# An antibody Fv against a copper-transporting P-type ATPase

How can an antibody grip a small surface where sulfur-bearing side chains sit among polar and charged ones? This site on a copper-transporting P-type ATPase poses that problem: covering its nonpolar groups also takes water away from their polar neighbours, which then need new partners.

Target sequence: MSETVLKIEGMTCMHCKMNVEKALKGVAGVTNAQVDLGKNEAVVSGSASRDEMAKAVAAAGYKVAG

Starting antibody: VH: QVQLVQSGAEVKKPGSSVKVSCKASGGSFSLSWFSWVRQAPGQGLEYLGEVDGSDGDTNYNKKFKGRVTITADKSTSTAYMELSSLRSEDTAVYYCARLLQILDGPPTFKMYWGQGTMVTVSS VL: DVVMTQSPLSLPVTLGQPASISCRSSQSLVNSNGESELNWFQQRPGQSPRRLIYKISNRDSGVPDRFSGSGSGTDFTLKISRVEAEDVGVYYCMQLWHSPSTFGQGTKLEIK

Predicted structure:
């Protein structure tokens, strides 16, 4: 099981954190997702692809950087 | 022109239940969190819980756990709050509030409030 | 639950003069990047609440610039630089960082 750190633009509030965590947890292969608003990051556990995670974050209205 | 219209006032007996509706127009229902806040006569505001309009996920104030159910119906653009086992101290105006995510430009939330629904619990 | 304590609870103000409302939280509201989820609401007589300030100091859309918010950690302040007749009402702080979200008791602003 591995961790992926995603840089995410546009997360400015607690509802942003909740929306992003939910979007990531809905991706097949994700076992956990935790947003750190201070770092503009999500730490994601599991085997999900970065492309699938980026799509989910985009659908939630945010952007994975890079 | 985002608008929230709540259902009408209710008079209830102790021990019964009440279900208040909050019809949302404008903006995407799926881009919204809906929260419920109540205000007893002459008192301050109290948070009950919230629901995500996208998938129906909820957060509840544990003070009301077991008595409050908050739901969202995308097909009718309506959020609901049901409070069971009513007591006289549940007499209050119940407000729905909407946090609508705005996707144009930097992500932000605009907040809208319903007109309030008076629920009176008396024997 | 995080207790939000406002002072004063009653605030008579002369038209055109400044007003200041304090809000203190029983626990720190600072997230890991130093941001706090602290909002201010206004409720005019007979009306629904209206968000004035979100995240300590950001004015909501349509809120006049005479309203400003400040603070950090556990101590927060709403200021009105020059009170107008339309500002009469009850003001609430609210924290959204700790579950459940909680409001202060309210501060009733009146024109004397």
């Amino acid at each position: 099981m591995s961790e992926t750190v995603l840089k995410i633009e546009g997360m400015t509030c607690m509802h942003c954190k909740m929306n992003v965590e939910k979007a990531l947890k809905g991706v097949a292969g994700v076992t956990n997702a935790q947003v750190d608003l201070g770092k503009n990051e999500a730490v994601v556990s599991g085997s999900a692809s970065r492309d699938e995670m980026a799509k989910a974050v985009a659908a939630a209205g945010y952007k994975v950087a890079g | 022109q985002v608008q929230l219209v709540q259902s009408g006032a209710e008079v209830k007996k102790p021990g019964s239940s009440v279900k208040v509706s909050c019809k949302a127009s404008g903006g995407s229902f799926s881009l919204s969190w809906f929260s419920w806040v109540r205000q007893a006569p002459g008192q301050g505001l109290e948070y009950l819980g919230e629901v995500d309009g996208s998938d129906g996920d909820t957060n509840y104030n544990k003070k009301f756990k077991g008595r409050v159910t908050i739901t969202a119906d995308k097909s009718t653009s309506t959020a609901y709050m049901e409070l069971s086992s009513l007591r006289s101290e549940d007499t209050a105006v119940y407000y729905c509030a909407r946090l609508l995510q705005i996707l144009d430009g930097p992500p932000t939330f605009k907040m809208y409030w319903g007109q309030g629904t008076m629920v009176t619990v008396s024997s | 639950d995080v207790v939000m304590t406002q002072s004063p609870l009653s605030l008579p103000v002369t038209l055109g003069q400044p007003a200041s409302i304090s809000c203190r939280s029983s626990q720190s509201l600072v997230n890991s990047n130093g941001e706090s989820e602290l909002n201010w609401f206004q409720q005019r007589p007979g009306q629904s609440p209206r968000r004035l300030i979100y995240k300590i100091s950001n004015r909501d859309s349509g809120v006049p610039d005479r309203f400003s918010g400040s603070g950090s950690g556990t101590d927060f302040t709403l200021k009105i630089s020059r009170v107008e007749a339309e500002d009469v009402g009850v003001y609430y702080c609210m924290q959204l960082w700790h579950s459940p979200s909680t409001f202060g008791q309210g501060t009733k602003l009146e024109i004397k």

Residues are numbered sequentially along each chain, not by an antibody scheme. Antibody residues are marked heavy or light, and each mutant is made from the incumbent, the best design so far. All structures and binding effects here are computed predictions, and none has been measured.

## The CDR3 loops and their neighbours

Q: What comes of pairing heavy L99A in CDR-H3 with light L96V in CDR-L3?

A: The mutant ranks lower than the starting design. Heavy L99 rests against target H15, while light L96 only grazes target M14 and H15. Shortening both may leave a gap, but the mutant has no reliable modelled pose to show this.

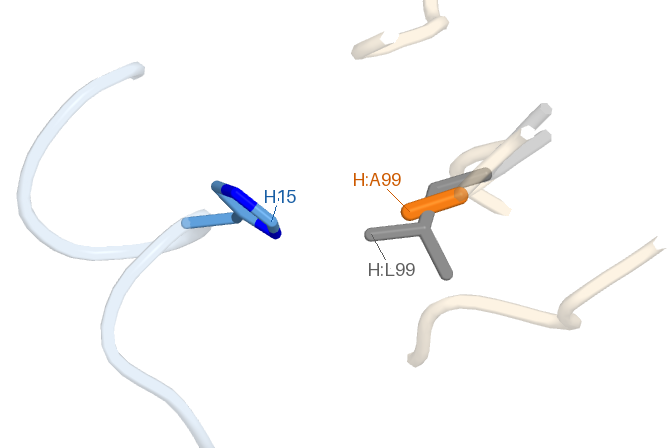
Heavy L99A beside target H15, with the old side chain gray, the new one orange and the target blue. Dashes in these pictures mark polar contacts in a single prediction; the text follows the consensus of the predictions, so the two can differ.

Q: How do heavy D52F in CDR-H2 and heavy F109Y in CDR-H3 fare together?

A: Predicted affinity falls. Heavy D52 forms a salt bridge with target K22, and heavy F109 lies against target C13 and H15. One mutation trades charge for bulk and the other adds a hydroxyl to a packing ring. Either could be costly, and the new pose is uncertain.

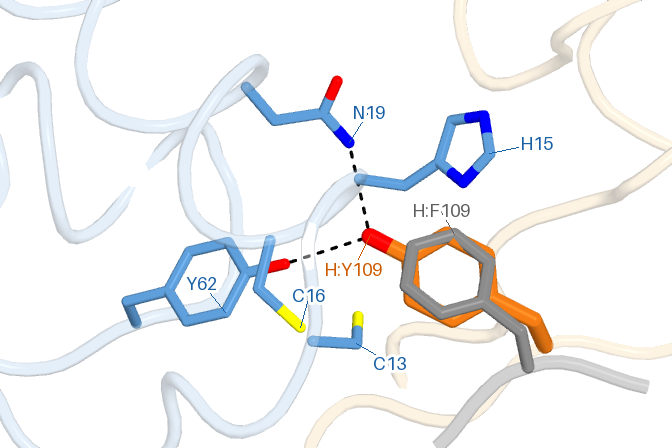
Heavy F109Y among target C13, H15, C16, N19 and Y62.

## CDR-H1, CDR-H2 and their surroundings

Q: What happens with heavy W33Q in CDR-H1 plus heavy D55E in CDR-H2?

A: This pair ranks lower. Heavy W33 covers target H15 and M18 and hydrogen-bonds to target N19, while heavy D55 pairs with target K22. Glutamate keeps the charge, so the missing ring is a plausible cause, although the mutations are not separated and no dependable pose emerges.

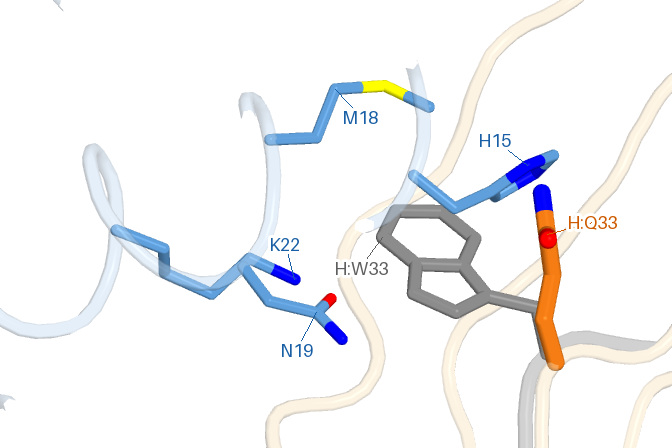
Heavy W33Q laid onto the earlier pose, with target H15, M18, N19 and K22.

Q: What does heavy S30L in CDR-H1 do?

A: Predicted affinity is about level, and the mutation is not kept. Neither serine nor leucine touches the target consistently, so the added hydrocarbon seems to find nothing to cover.

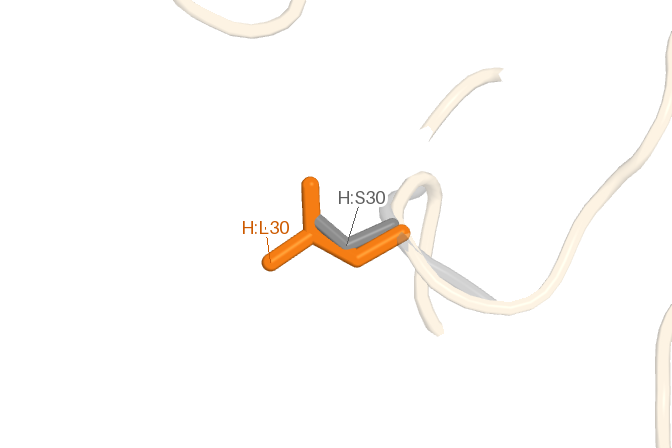
Heavy S30L, with no target residue near enough to draw.

Q: How does heavy D52P compare with the incumbent?

A: It ranks about the same, so the starting design stays. Proline touches target K22 but cannot form the old salt bridge, and those from heavy D55 and D57 disappear too. New hydrogen bonds, from heavy S54 to target K22 and heavy Q101 to target N19, may compensate.

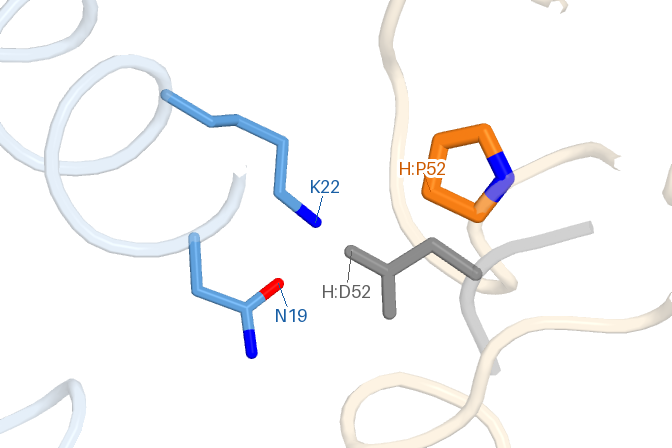
Heavy D52P near target N19 and K22.

Q: And heavy D52E?

A: Predicted affinity drops. Glutamate keeps the charge that pairs with target K22 but holds it one carbon farther out, and the mutant cannot be placed with confidence. Charge alone appears insufficient here.

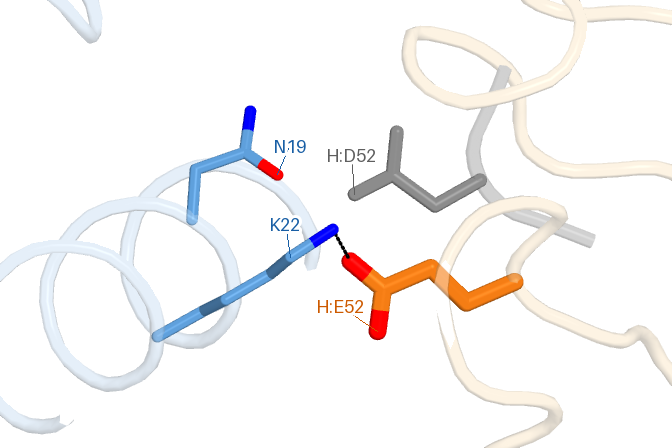
Heavy D52E with target N19 and K22.

Q: What is the effect of heavy W33Y?

A: The mutant ranks higher and becomes the incumbent. Tyrosine preserves the packing against target H15 and M18 and the hydrogen bond to target N19, and now also packs against that asparagine. A smaller aromatic ring with a hydroxyl seems to suit this partly polar helix face.

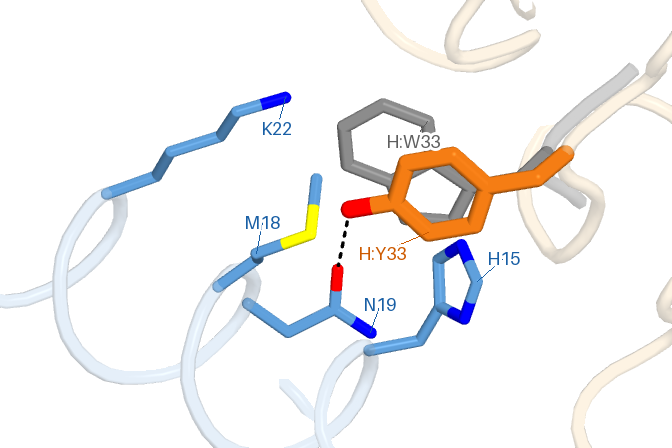
Heavy W33Y beside target H15, M18, N19 and K22.

Q: What follows from heavy Y33N with light K55N in CDR-L2?

A: Predicted affinity falls sharply, and no trustworthy pose results. The first mutation removes the ring covering target H15, M18 and N19. The second shortens a lysine that touches target T12 and hydrogen-bonds to its backbone. Both losses may contribute.

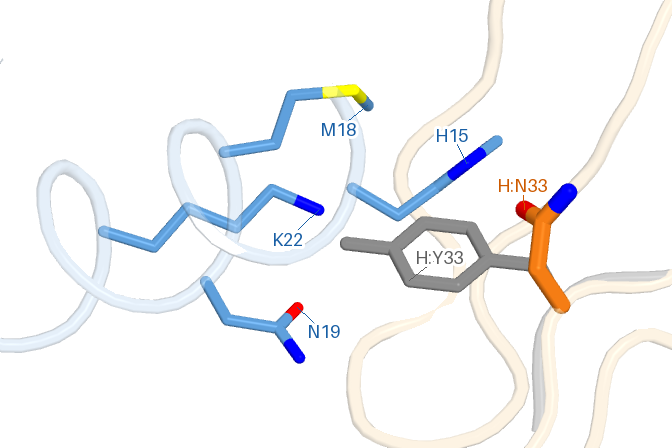
Heavy Y33N laid onto the earlier pose, with target H15, M18, N19 and K22.

Q: Where does heavy D52N rank?

A: It ranks below the incumbent. Asparagine is about the size of aspartate but neutral, and the salt bridge gives way to faint contact with target N19 and K22. Light E37 also loses its packing against target M14. A side chain of this shape apparently needs its charge.

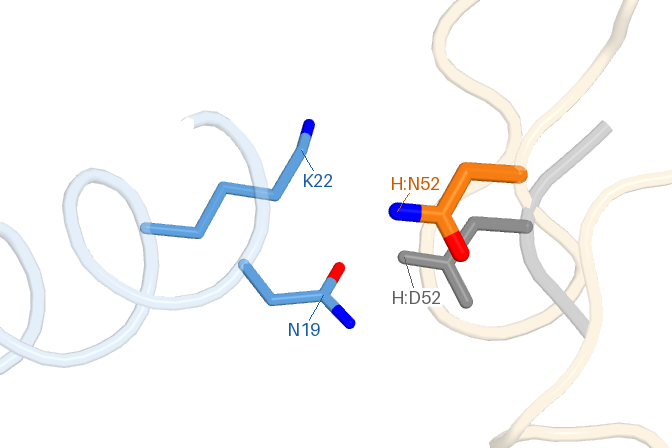
Heavy D52N near target N19 and K22.

Q: What about heavy Y33R together with heavy T108A in CDR-H3?

A: The mutant ranks far lower, with an unresolved pose. Heavy T108 has no lasting target contact, so suspicion falls on exchanging the tyrosine ring for a flexible cation near target K22. An effect of alanine on loop shape cannot be excluded.

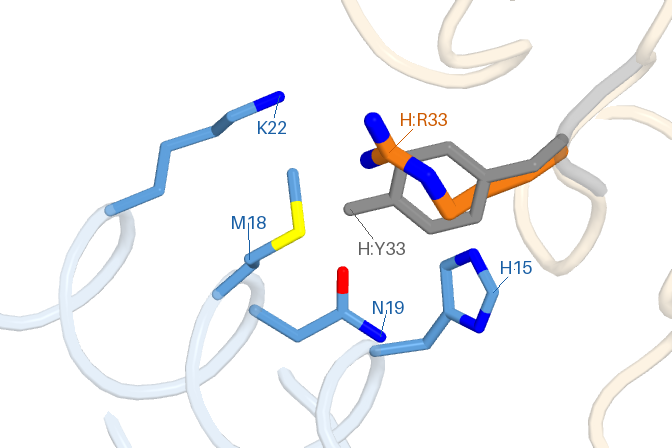
Heavy Y33R with target H15, M18, N19 and K22.

Q: How does the design respond to heavy D52H and heavy F109Q?

A: Its predicted affinity falls. Histidine touches target K22 and hydrogen-bonds to target N19, but the salt bridge is gone. Where phenylalanine lies against target C13, H15 and C16, glutamine only brushes the surface. New contacts form with target A60 and G61, while hydrogen bonds are lost, including that from heavy Y33 to target N19. The gains seem not to cover the losses.

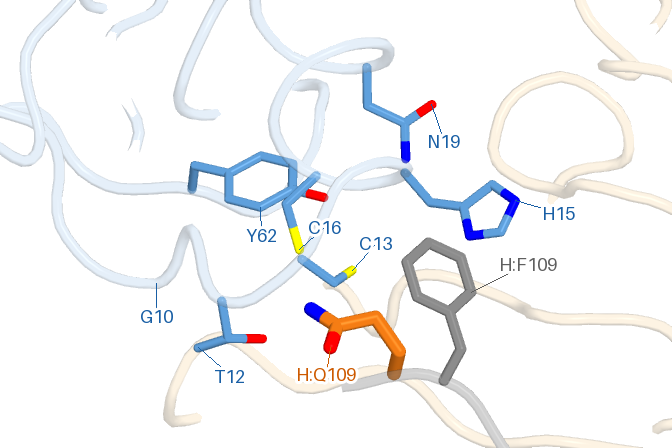
Heavy F109Q amid target residues including C13, H15, C16 and Y62.

Q: What if heavy D52N is joined by light E35R in CDR-L1?

A: The combination ranks lower and yields no reliable pose. Light E35 has no steady partner on the target. Heavy D52N removes a charge facing target K22 and already ranks lower alone, so the effect of the light-chain charge reversal is unclear.

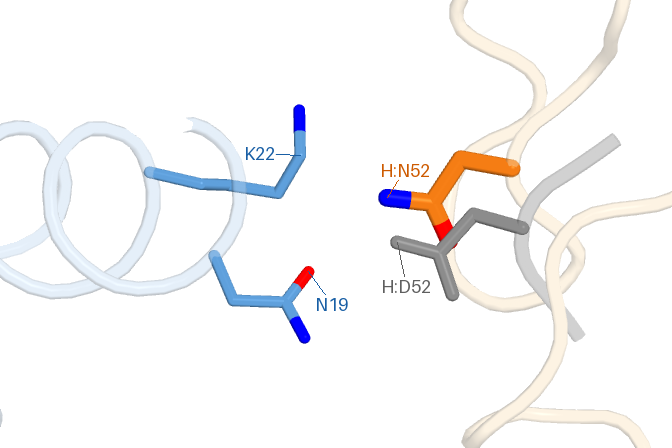
Heavy D52N beside target N19 and K22.

Q: How do heavy S30L and heavy D52Y do as a pair?

A: Predicted affinity declines. Leucine again finds no stable contact, and tyrosine leans on target K22 without the salt bridge. Since heavy S30L alone changes little in the starting design, the tyrosine is the likelier cause.

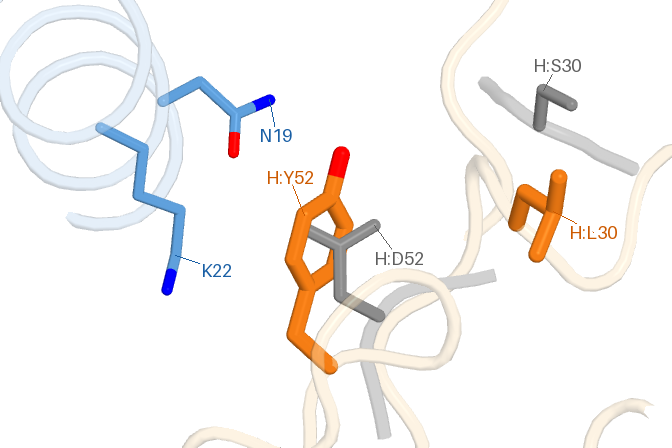
Heavy D52Y and S30L, with target N19 and K22.

Q: What results from heavy E50D and heavy N59Q, both in CDR-H2?

A: The mutant ranks lower and adopts a different pose. Heavy E50 touches and hydrogen-bonds to target H15, whereas the shorter aspartate meets target M14. Heavy N59 skims target M18, whereas glutamine contacts target C13 and L37 and bonds to the cysteine's backbone. Losing the hold on the histidine may outweigh these additions.

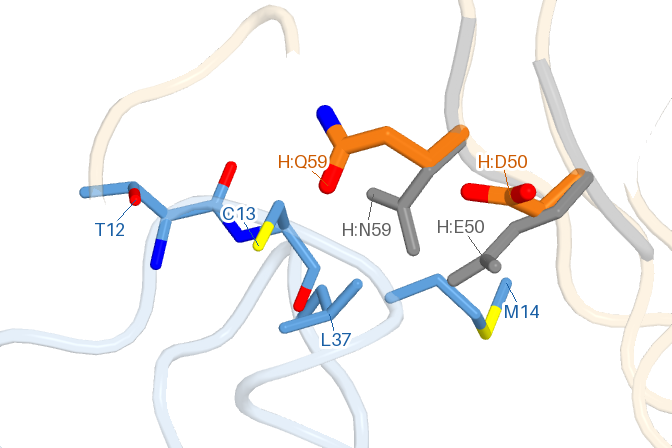
Heavy N59Q and E50D, with the old binder laid onto the new pose near target T12, C13, M14 and L37.

## The CDR-L1 side

Q: What happens with light N33D and light E37D?

A: Predicted affinity rises greatly, and this mutant becomes the incumbent. Light position 33 trades contact with target G38 for a hydrogen bond to target N40. Light position 37 moves from target C13 and M14 to target T12, where it packs and makes a backbone-to-backbone hydrogen bond. Light N31 gains contacts with target G38 and N40.

In exchange, heavy F109 leaves target C13, and two hydrogen bonds go: heavy Q101 to target Y62 and light K55 to target T12. The loop seems to settle into a better fit, though neither mutation can be credited alone.

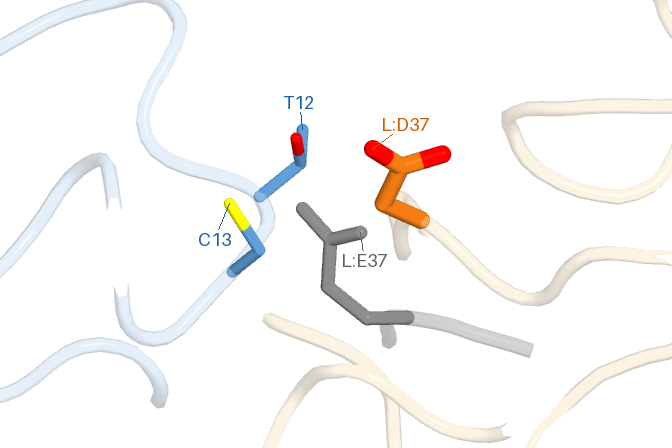
Light E37D, with the old binder laid onto the new pose beside target T12 and C13.

## The whole interface

The best design carries heavy W33Y, light N33D and light E37D. It ranks far higher than the start, and its interface is predicted with moderate confidence.

Final antibody: VH: QVQLVQSGAEVKKPGSSVKVSCKASGGSFSLSYFSWVRQAPGQGLEYLGEVDGSDGDTNYNKKFKGRVTITADKSTSTAYMELSSLRSEDTAVYYCARLLQILDGPPTFKMYWGQGTMVTVSS VL: DVVMTQSPLSLPVTLGQPASISCRSSQSLVNSDGESDLNWFQQRPGQSPRRLIYKISNRDSGVPDRFSGSGSGTDFTLKISRVEAEDVGVYYCMQLWHSPSTFGQGTKLEIK

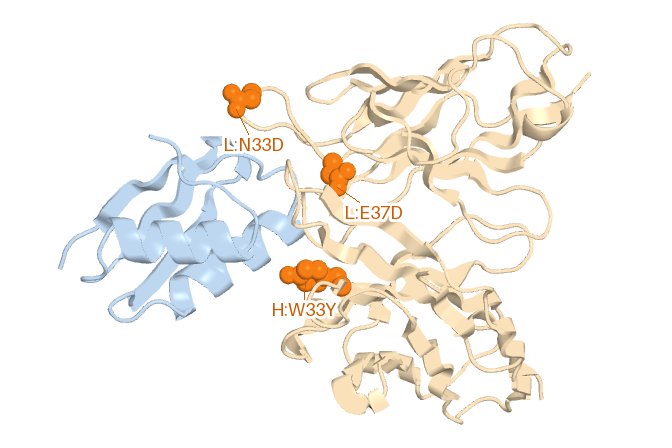
The final complex, with the target pale blue, the binder pale orange and the changed side chains as orange spheres.

The predictions favor an aromatic ring at heavy 33, preferably tyrosine, over target H15, M18 and N19. Around that histidine they favor keeping the reach of heavy E50 and the nonpolar bulk of heavy L99 and F109, though each is changed only alongside another mutation. Target K22 is met by aspartates at heavy 52, 55 and 57. Aspartates at light 33 and 37, taken together, suit target N40 and T12.

The predictions argue against removing the ring at heavy 33, trimming the packing around target H15, or putting asparagine or a larger residue at heavy 52. Of the replacements tried there, only proline holds level, and it does so with rearranged contacts.